A minibinder against a DUF2493 domain-containing protein

The starting design is a 65-residue minibinder that lays five strands and a loop against a mostly helical face of its target, a DUF2493 domain-containing protein from Planctomycetales. All structures and binding outcomes described here are computed, and none comes from an experiment.

Target sequence: MKVLVCGSRGWTRKDLIFDQLQLLEGEVIVIHGAARGADTHAGEVAEELNFDVFACPADWKRYGRAAGIIRNRQMLDDYQPELVLAFVRNWGRSPGSRHTVDLALQRGLDVRVFDEAGPLEVEL

Starting design: MLELKLEKIKEQLDENIFLMIFKDKDGTLYDAVVSKKEDSVPFIYKDKNGEDQYENVPKSNIKLL

This is the structural model for those sequences.
């Protein structure tokens, strides 16, 4: 199973990421964008659970301001995850995560979004 | 809502995906990734306060065609 994790650069609740990743069964591959916060914590949790990890950094040098958007699309296109988990401190102020979630929803993927208070309902 | 015109196609990333630059009426430039297969264009940009914003703009609201 391939799961993409995204979220806020200020996300600190590694335990909430653990709670979601530990529920996944079979061989699990965690994909993340190599940013601070949610991405880094997802990689750490995946290692603790003995899941494989693919880190996908943005190419800021080549693409400048568009690098994050390009990388978010590439993660979905190249890995075709079955599940997207987003961990955001403030949904309205999480443009990278909102972009990734919008793309995933447009593709009909299973998407689950959380803030520090718990699950959020998000729509296109 | 952003009111945008296509300024140039900067790069074709693959068959369906283009990196484009758009311009608003004030002359501000926005980089965006446009897909032939999608009806909207996602924009991530800094507002006047320097804060990152996200707006998924329908192609019907963009003057590129």
């Amino acid at each position: 199973m391939k799961v993409l994790v995204c979220g806020s650069r200020g996300w600190t609740r590694k335990d909430l990421i653990f709670d979601q990743l530990q529920l996944l069964e079979g061989e699990v591959i965690v994909i993340h964008g190599a940013a601070r916060g949610a991405d880094t914590h997802a990689g750490e949790v995946a290692e603790e659970l003995n899941f494989d990890v693919f880190a996908c950094p943005a190419d800021w040098k080549r693409y400048g301001r568009a690098a994050g958007i390009i990388r978010n699309r590439q993660m979905l296109d190249d890995y075709q995850p079955e599940l997207v988990l987003a961990f955001v401190r403030n949904w309205g102020r999480s443009p990278g995560s909102r972009h990734t979630v919008d793309l995933a929803l447009q593709r009909g993927l299973d998407v689950r979004v959380f803030d520090e208070a718990g699950p959020l309902e998000v729509e296109l | 809502m952003l009111e945008l015109k296509l300024e140039k196609i900067k790069e074709q990333l693959d068959e369906n995906i283009f990196l484009m630059i758009f311009k608003d009426k004030d002359g501000t430039l926005y980089d965006a990734v446009v897909s032939k297969k999608e009806d909207s264009v996602p924009f991530i940009y800094k507002d006047k306060n320097g804060e990152d914003q996200y707006e998924n703009v329908p192609k019907s609201n963009i003057k590129l065609l």

Binder Leu13, Val33 and Ile44 cover a nonpolar patch formed by target Tyr63, Ile69, Ile70 and Pro95, while binder Pro42 and Tyr54 rest against target His99. Binder Glu11, Asp31, Glu38 and Glu51 form salt bridges with target Arg62, Arg65, Arg73 and Arg93, respectively. Each round alters the reference, meaning the best design so far, and is compared with it.

In round 1, E38I is predicted to diminish binding sharply. Isoleucine cannot reproduce the salt bridge from this binder loop to target Arg73. The variant has no reliable placement on the target, so its new contacts are unknown.

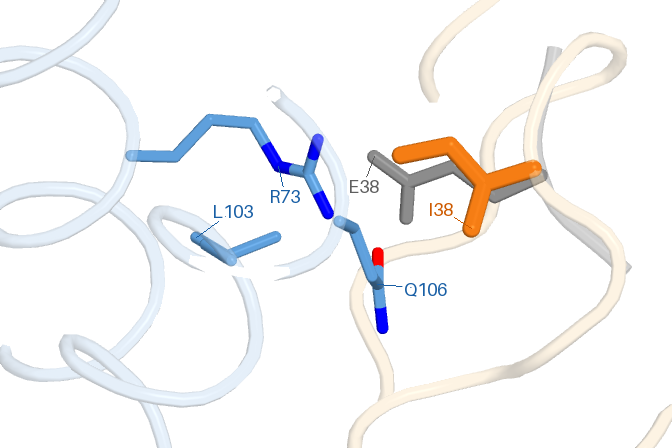
E38I overlaid on the earlier pose, with the old side chain gray, the new one orange, and target Arg73, Leu103 and Gln106 blue. Only one of the repeated predictions is pictured each time, with dashes for its possible hydrogen bonds; the text follows the consensus of the predictions, so the two can differ.

Round 2 makes S35I in strand 3, which is predicted to diminish binding. Serine only grazes target Arg73, whereas isoleucine presses against it. The binder shifts and, among other exchanges, its Glu11 loses the salt bridge to target Arg62, suggesting that the added bulk is hard to accommodate.

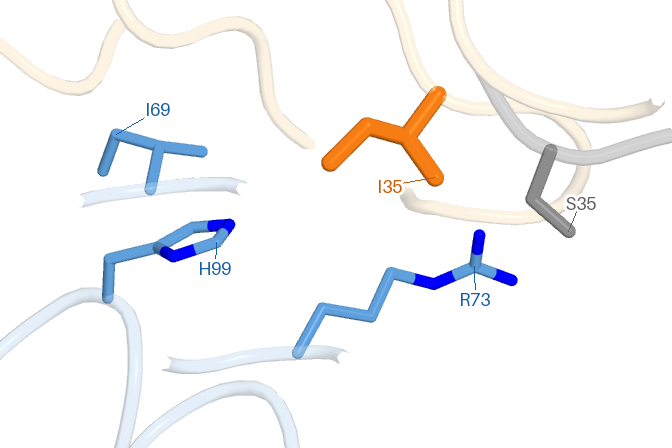
S35I with target Ile69, Arg73 and His99.

L13H, in round 3, is predicted to diminish binding. Leucine in strand 1 touches target Tyr63 and Ile70; histidine stays against Tyr63 and hydrogen-bonds to it but leaves Ile70. Binder Leu19 picks up both target residues, apparently without compensating.

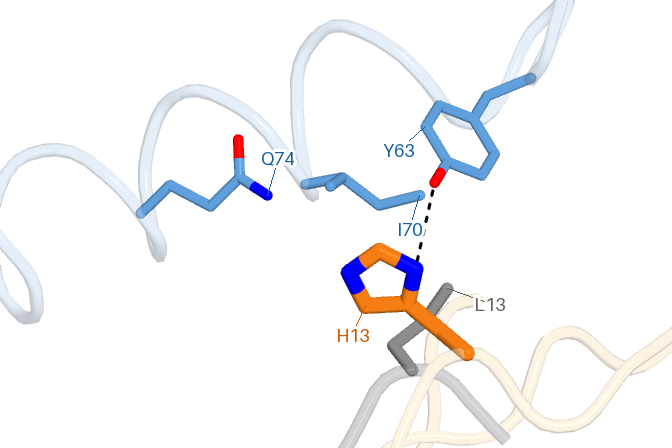
L13H with target Tyr63, Ile70 and Gln74.

Round 4 tries E51M, and predicted binding is essentially unchanged. A packing contact replaces the salt bridge from strand 5 to target Arg93, and the change is not kept.

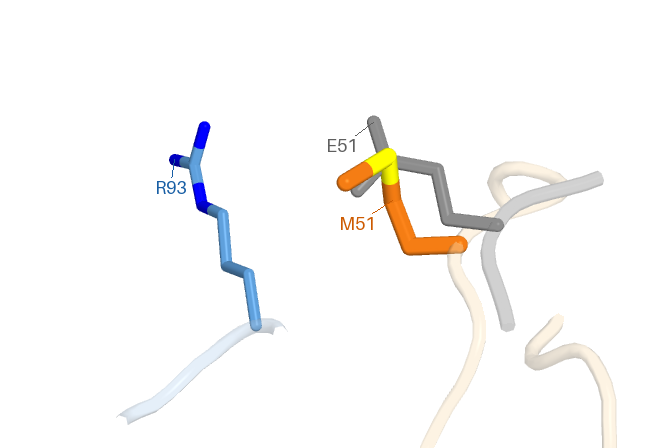
E51M beside target Arg93.

With E38Q in round 5, binding is predicted to diminish. Glutamine hydrogen-bonds to target Arg73 and Gln106 in place of the Arg73 salt bridge. Because it is nearly the same shape as glutamate, the missing charge is the likely cause.

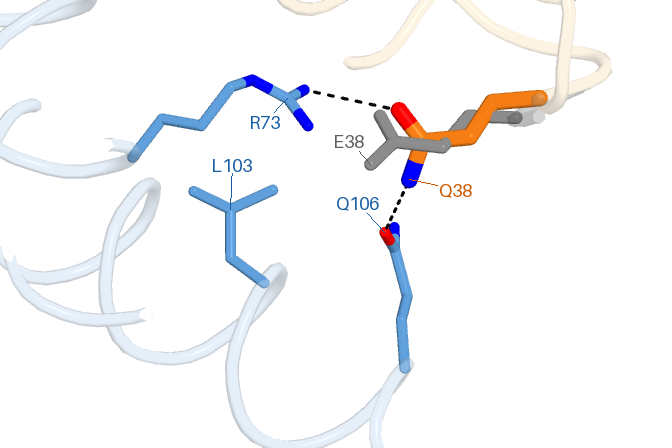
E38Q with target Arg73, Leu103 and Gln106.

Round 6 introduces L13V, a change predicted to diminish binding. Valine still touches target Tyr63 and Ile70 but, being shorter, may fill the space less well. Together with the histidine result, this suggests that both reach and nonpolar character matter here.

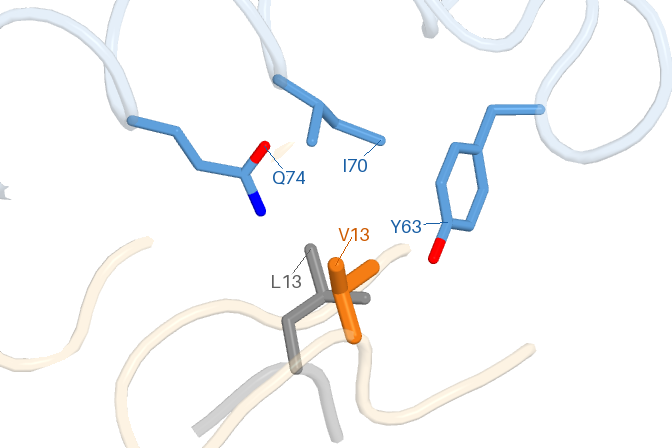
L13V with target Tyr63, Ile70 and Gln74.

In round 7, Y54F in strand 5 is predicted to diminish binding. The ring still lies against target Pro95, Arg98, His99 and Asp102, but lacks the hydroxyl that bonded to Asp102. An aromatic ring here may need that anchor, although binder Asn56 gains its own hydrogen bond to the same aspartate.

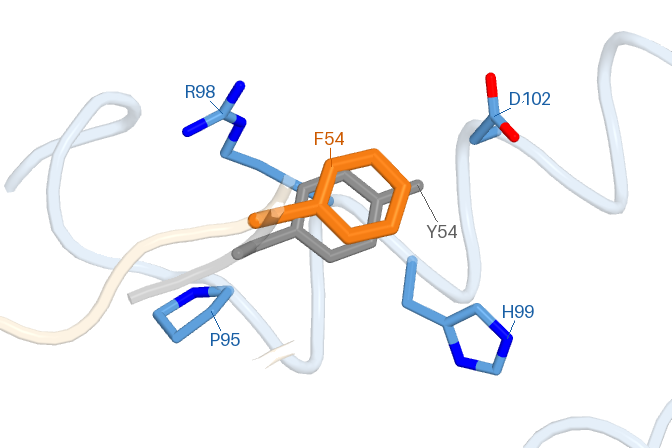
Y54F with target Pro95, Arg98, His99 and Asp102.

E51F, in round 8, leaves predicted binding about level and is not kept. Phenylalanine gives up the salt bridge and scarcely reaches target Arg93, so that pairing seems to contribute little.

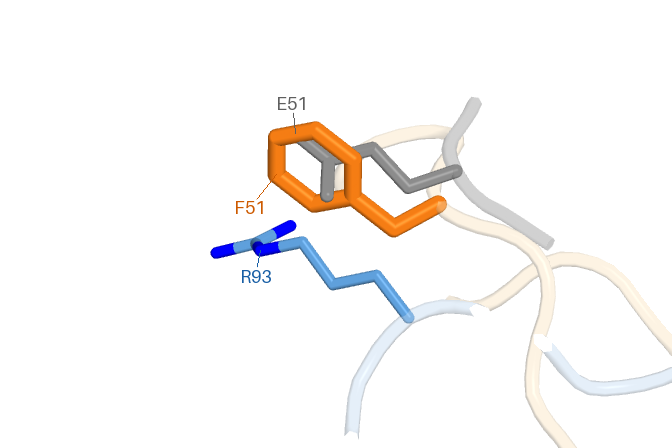
E51F beside target Arg93.

Round 9 makes V33F, which is predicted to diminish binding greatly. Valine in strand 3 sits against target Ile69 and Ile70, where a phenyl ring probably lacks room. No dependable model of the complex emerges to confirm this.

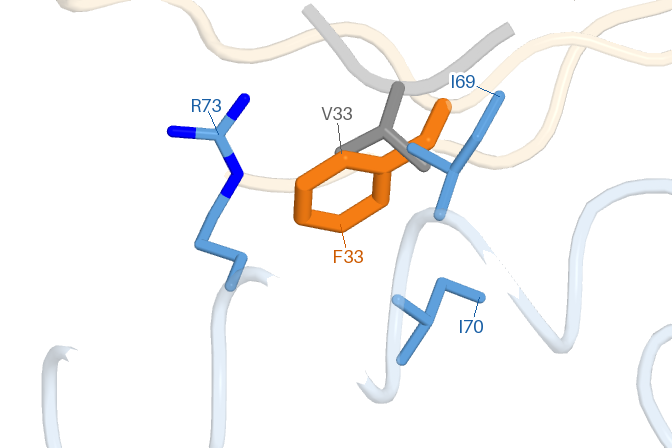
V33F with target Ile69, Ile70 and Arg73.

L29M in round 10 has no appreciable effect on predicted binding. Both side chains merely brush target Arg65 from strand 3, and the starting design remains the reference.

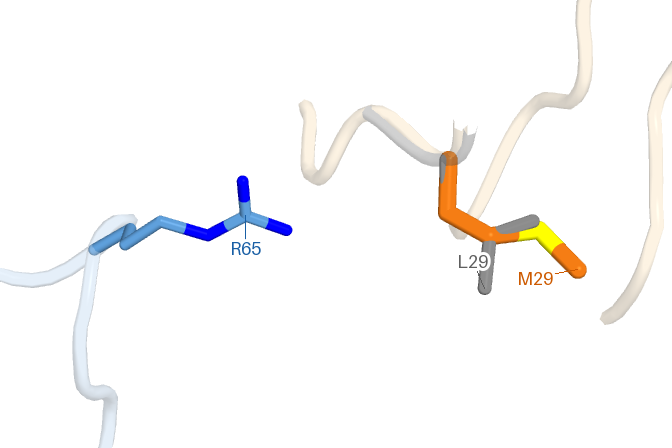
L29M beside target Arg65.

Round 11 tries I17T, which is predicted to boost binding and is carried forward. Isoleucine in strand 2 leans on target Arg73; threonine makes only light contact, and binder Val33 now meets that arginine. A smaller, polar neighbor may suit the charged side chain better. The gain comes even though binder Asp14 approaches the similarly charged target Asp77.

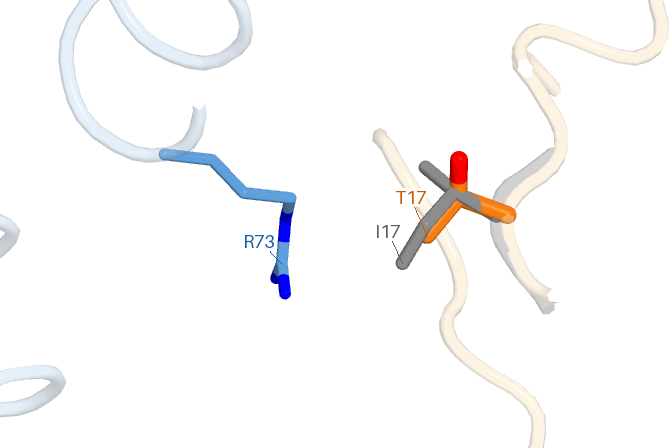
I17T beside target Arg73.

In round 12, L19F is predicted to boost binding, and it joins I17T in the reference. Leucine in strand 2 hardly reaches target Tyr63 and Ala66, whereas phenylalanine settles against both and Ile70, plausibly filling a nonpolar gap. Binder Glu11 gains a hydrogen bond to target Tyr63, and binder Leu29 a backbone hydrogen bond to target Arg65, while some packing at target Pro95 and Asp102 is lost.

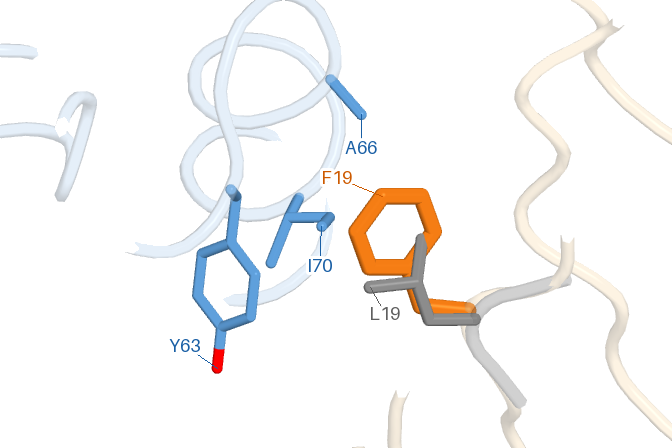
L19F with target Tyr63, Ala66 and Ile70.

Y54M, in round 13, is predicted to boost binding and is retained. Methionine keeps contact with target Pro95 and His99 and adds Gly96, giving up Arg98 and the hydrogen bond to Asp102. That bond is therefore dispensable in this background, and a flexible chain may fit the helix better than either ring. Elsewhere, binder Glu38 reaches target Leu103 and binder Ile44 reaches target Ala66, while binder Val33 leaves target Arg73.

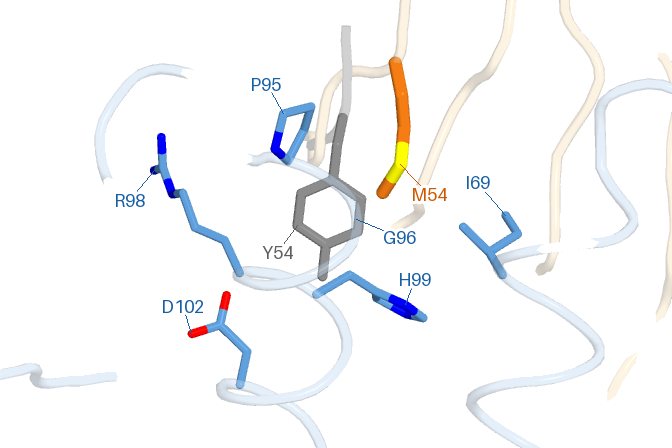
Y54M with target Ile69, Pro95, Gly96, Arg98, His99 and Asp102.

Round 14 introduces D52I, and binding is predicted to diminish steeply. In the current reference, Asp52 in strand 5 forms a salt bridge with target Arg65. Isoleucine instead meets target Gln74 in a shifted pose, suggesting that the charge pair helps hold the binder in position.

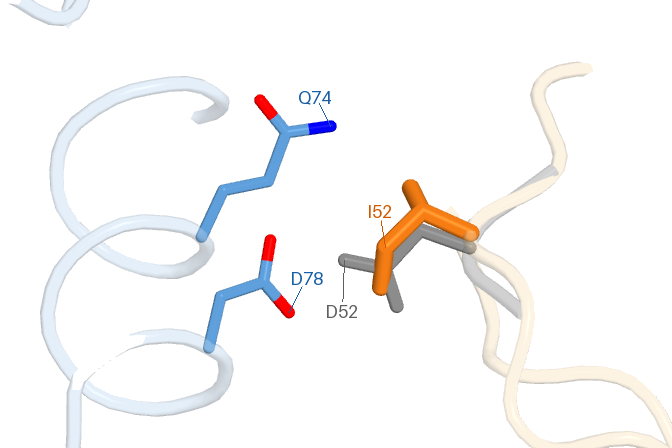
D52I with target Gln74 and Asp78, the old binder overlaid on the new pose.

In round 15, S35V is predicted to diminish binding greatly. Valine turns serine's glancing contact with target Arg73 into close packing, while binder Thr17 loses the packing it has by now made with that arginine, and binder Glu38 leaves target Leu103. As with isoleucine, a branched nonpolar group may crowd the arginine.

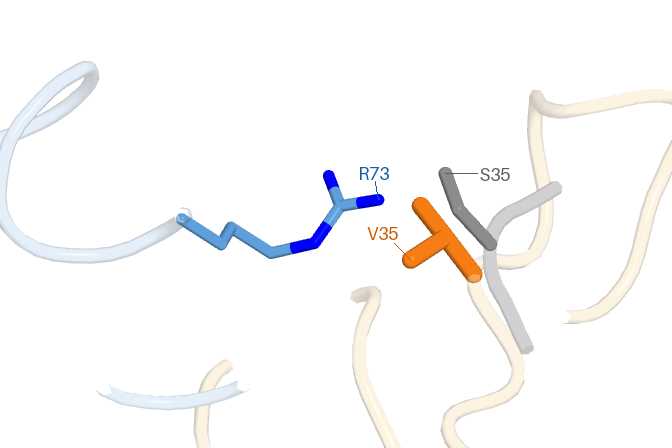
S35V beside target Arg73.

P42L, the round 16 change, is predicted to diminish binding sharply. Both residues contact target Ile69 and His99 from strand 4, and binder Glu38 again loses target Leu103. The contacts alone do not explain so large an effect.

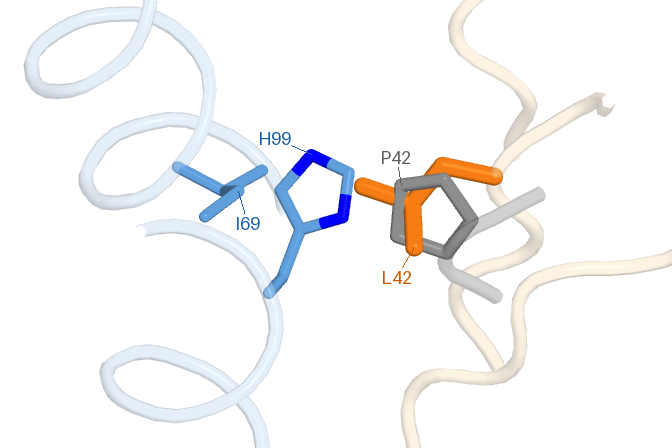
P42L with target Ile69 and His99.

Round 17 makes L29K, with predicted binding much the same, and leucine stays. The hydrogen bond to target Arg65 persists, as expected for a backbone interaction.

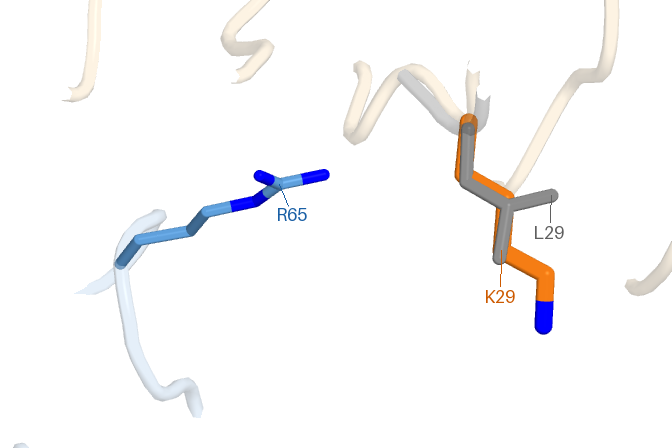
L29K beside target Arg65.

With E38Y in round 18, binding is predicted to diminish. Tyrosine keeps contact with target Leu103 and spreads over His99, Asp102 and Gln106, but forfeits the salt bridge to Arg73. Broader packing apparently cannot replace the charge, which every substitution tried here removes.

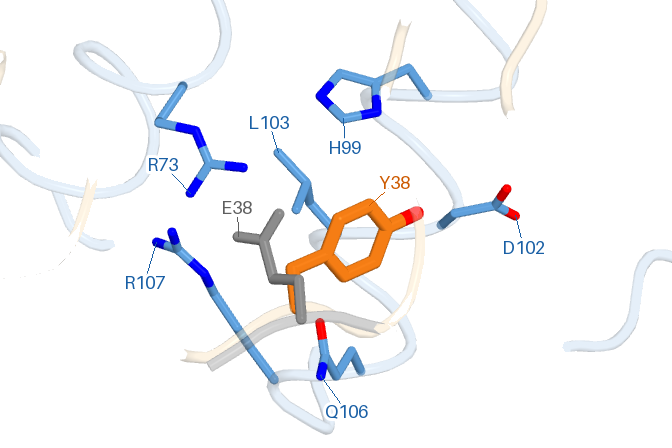
E38Y with target Arg73, His99, Asp102, Leu103, Gln106 and Arg107.

The best design is I17T/L19F/Y54M, which has a confidently modelled interface and is predicted to bind far better than the starting design.

Final design: MLELKLEKIKEQLDENTFFMIFKDKDGTLYDAVVSKKEDSVPFIYKDKNGEDQMENVPKSNIKLL

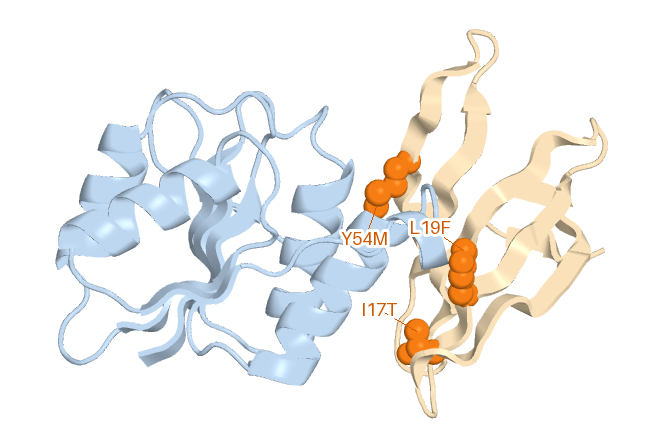
The final complex, with the target pale blue, the binder pale orange and the side chains that differ from the start as orange spheres.

The predictions favor a binder that covers target Tyr63, Ala66, Ile69 and Ile70 with well-sized nonpolar side chains: leucine at binder position 13, phenylalanine at 19, compact valine at 33 and isoleucine at 44. Beside target His99 they favor proline at 42 and flexible methionine at 54. Acidic binder residues at 38 and 52 are preferred as partners for target Arg73 and Arg65, with small polar residues at 17 and 35 next to Arg73. Binder positions 29 and 51 tolerate the substitutions tried. The predictions argue against removing the charge at 38 or 52, placing branched nonpolar groups at 35 or a large ring at 33, replacing proline with leucine at 42, and making the side chain at 13 shorter or polar.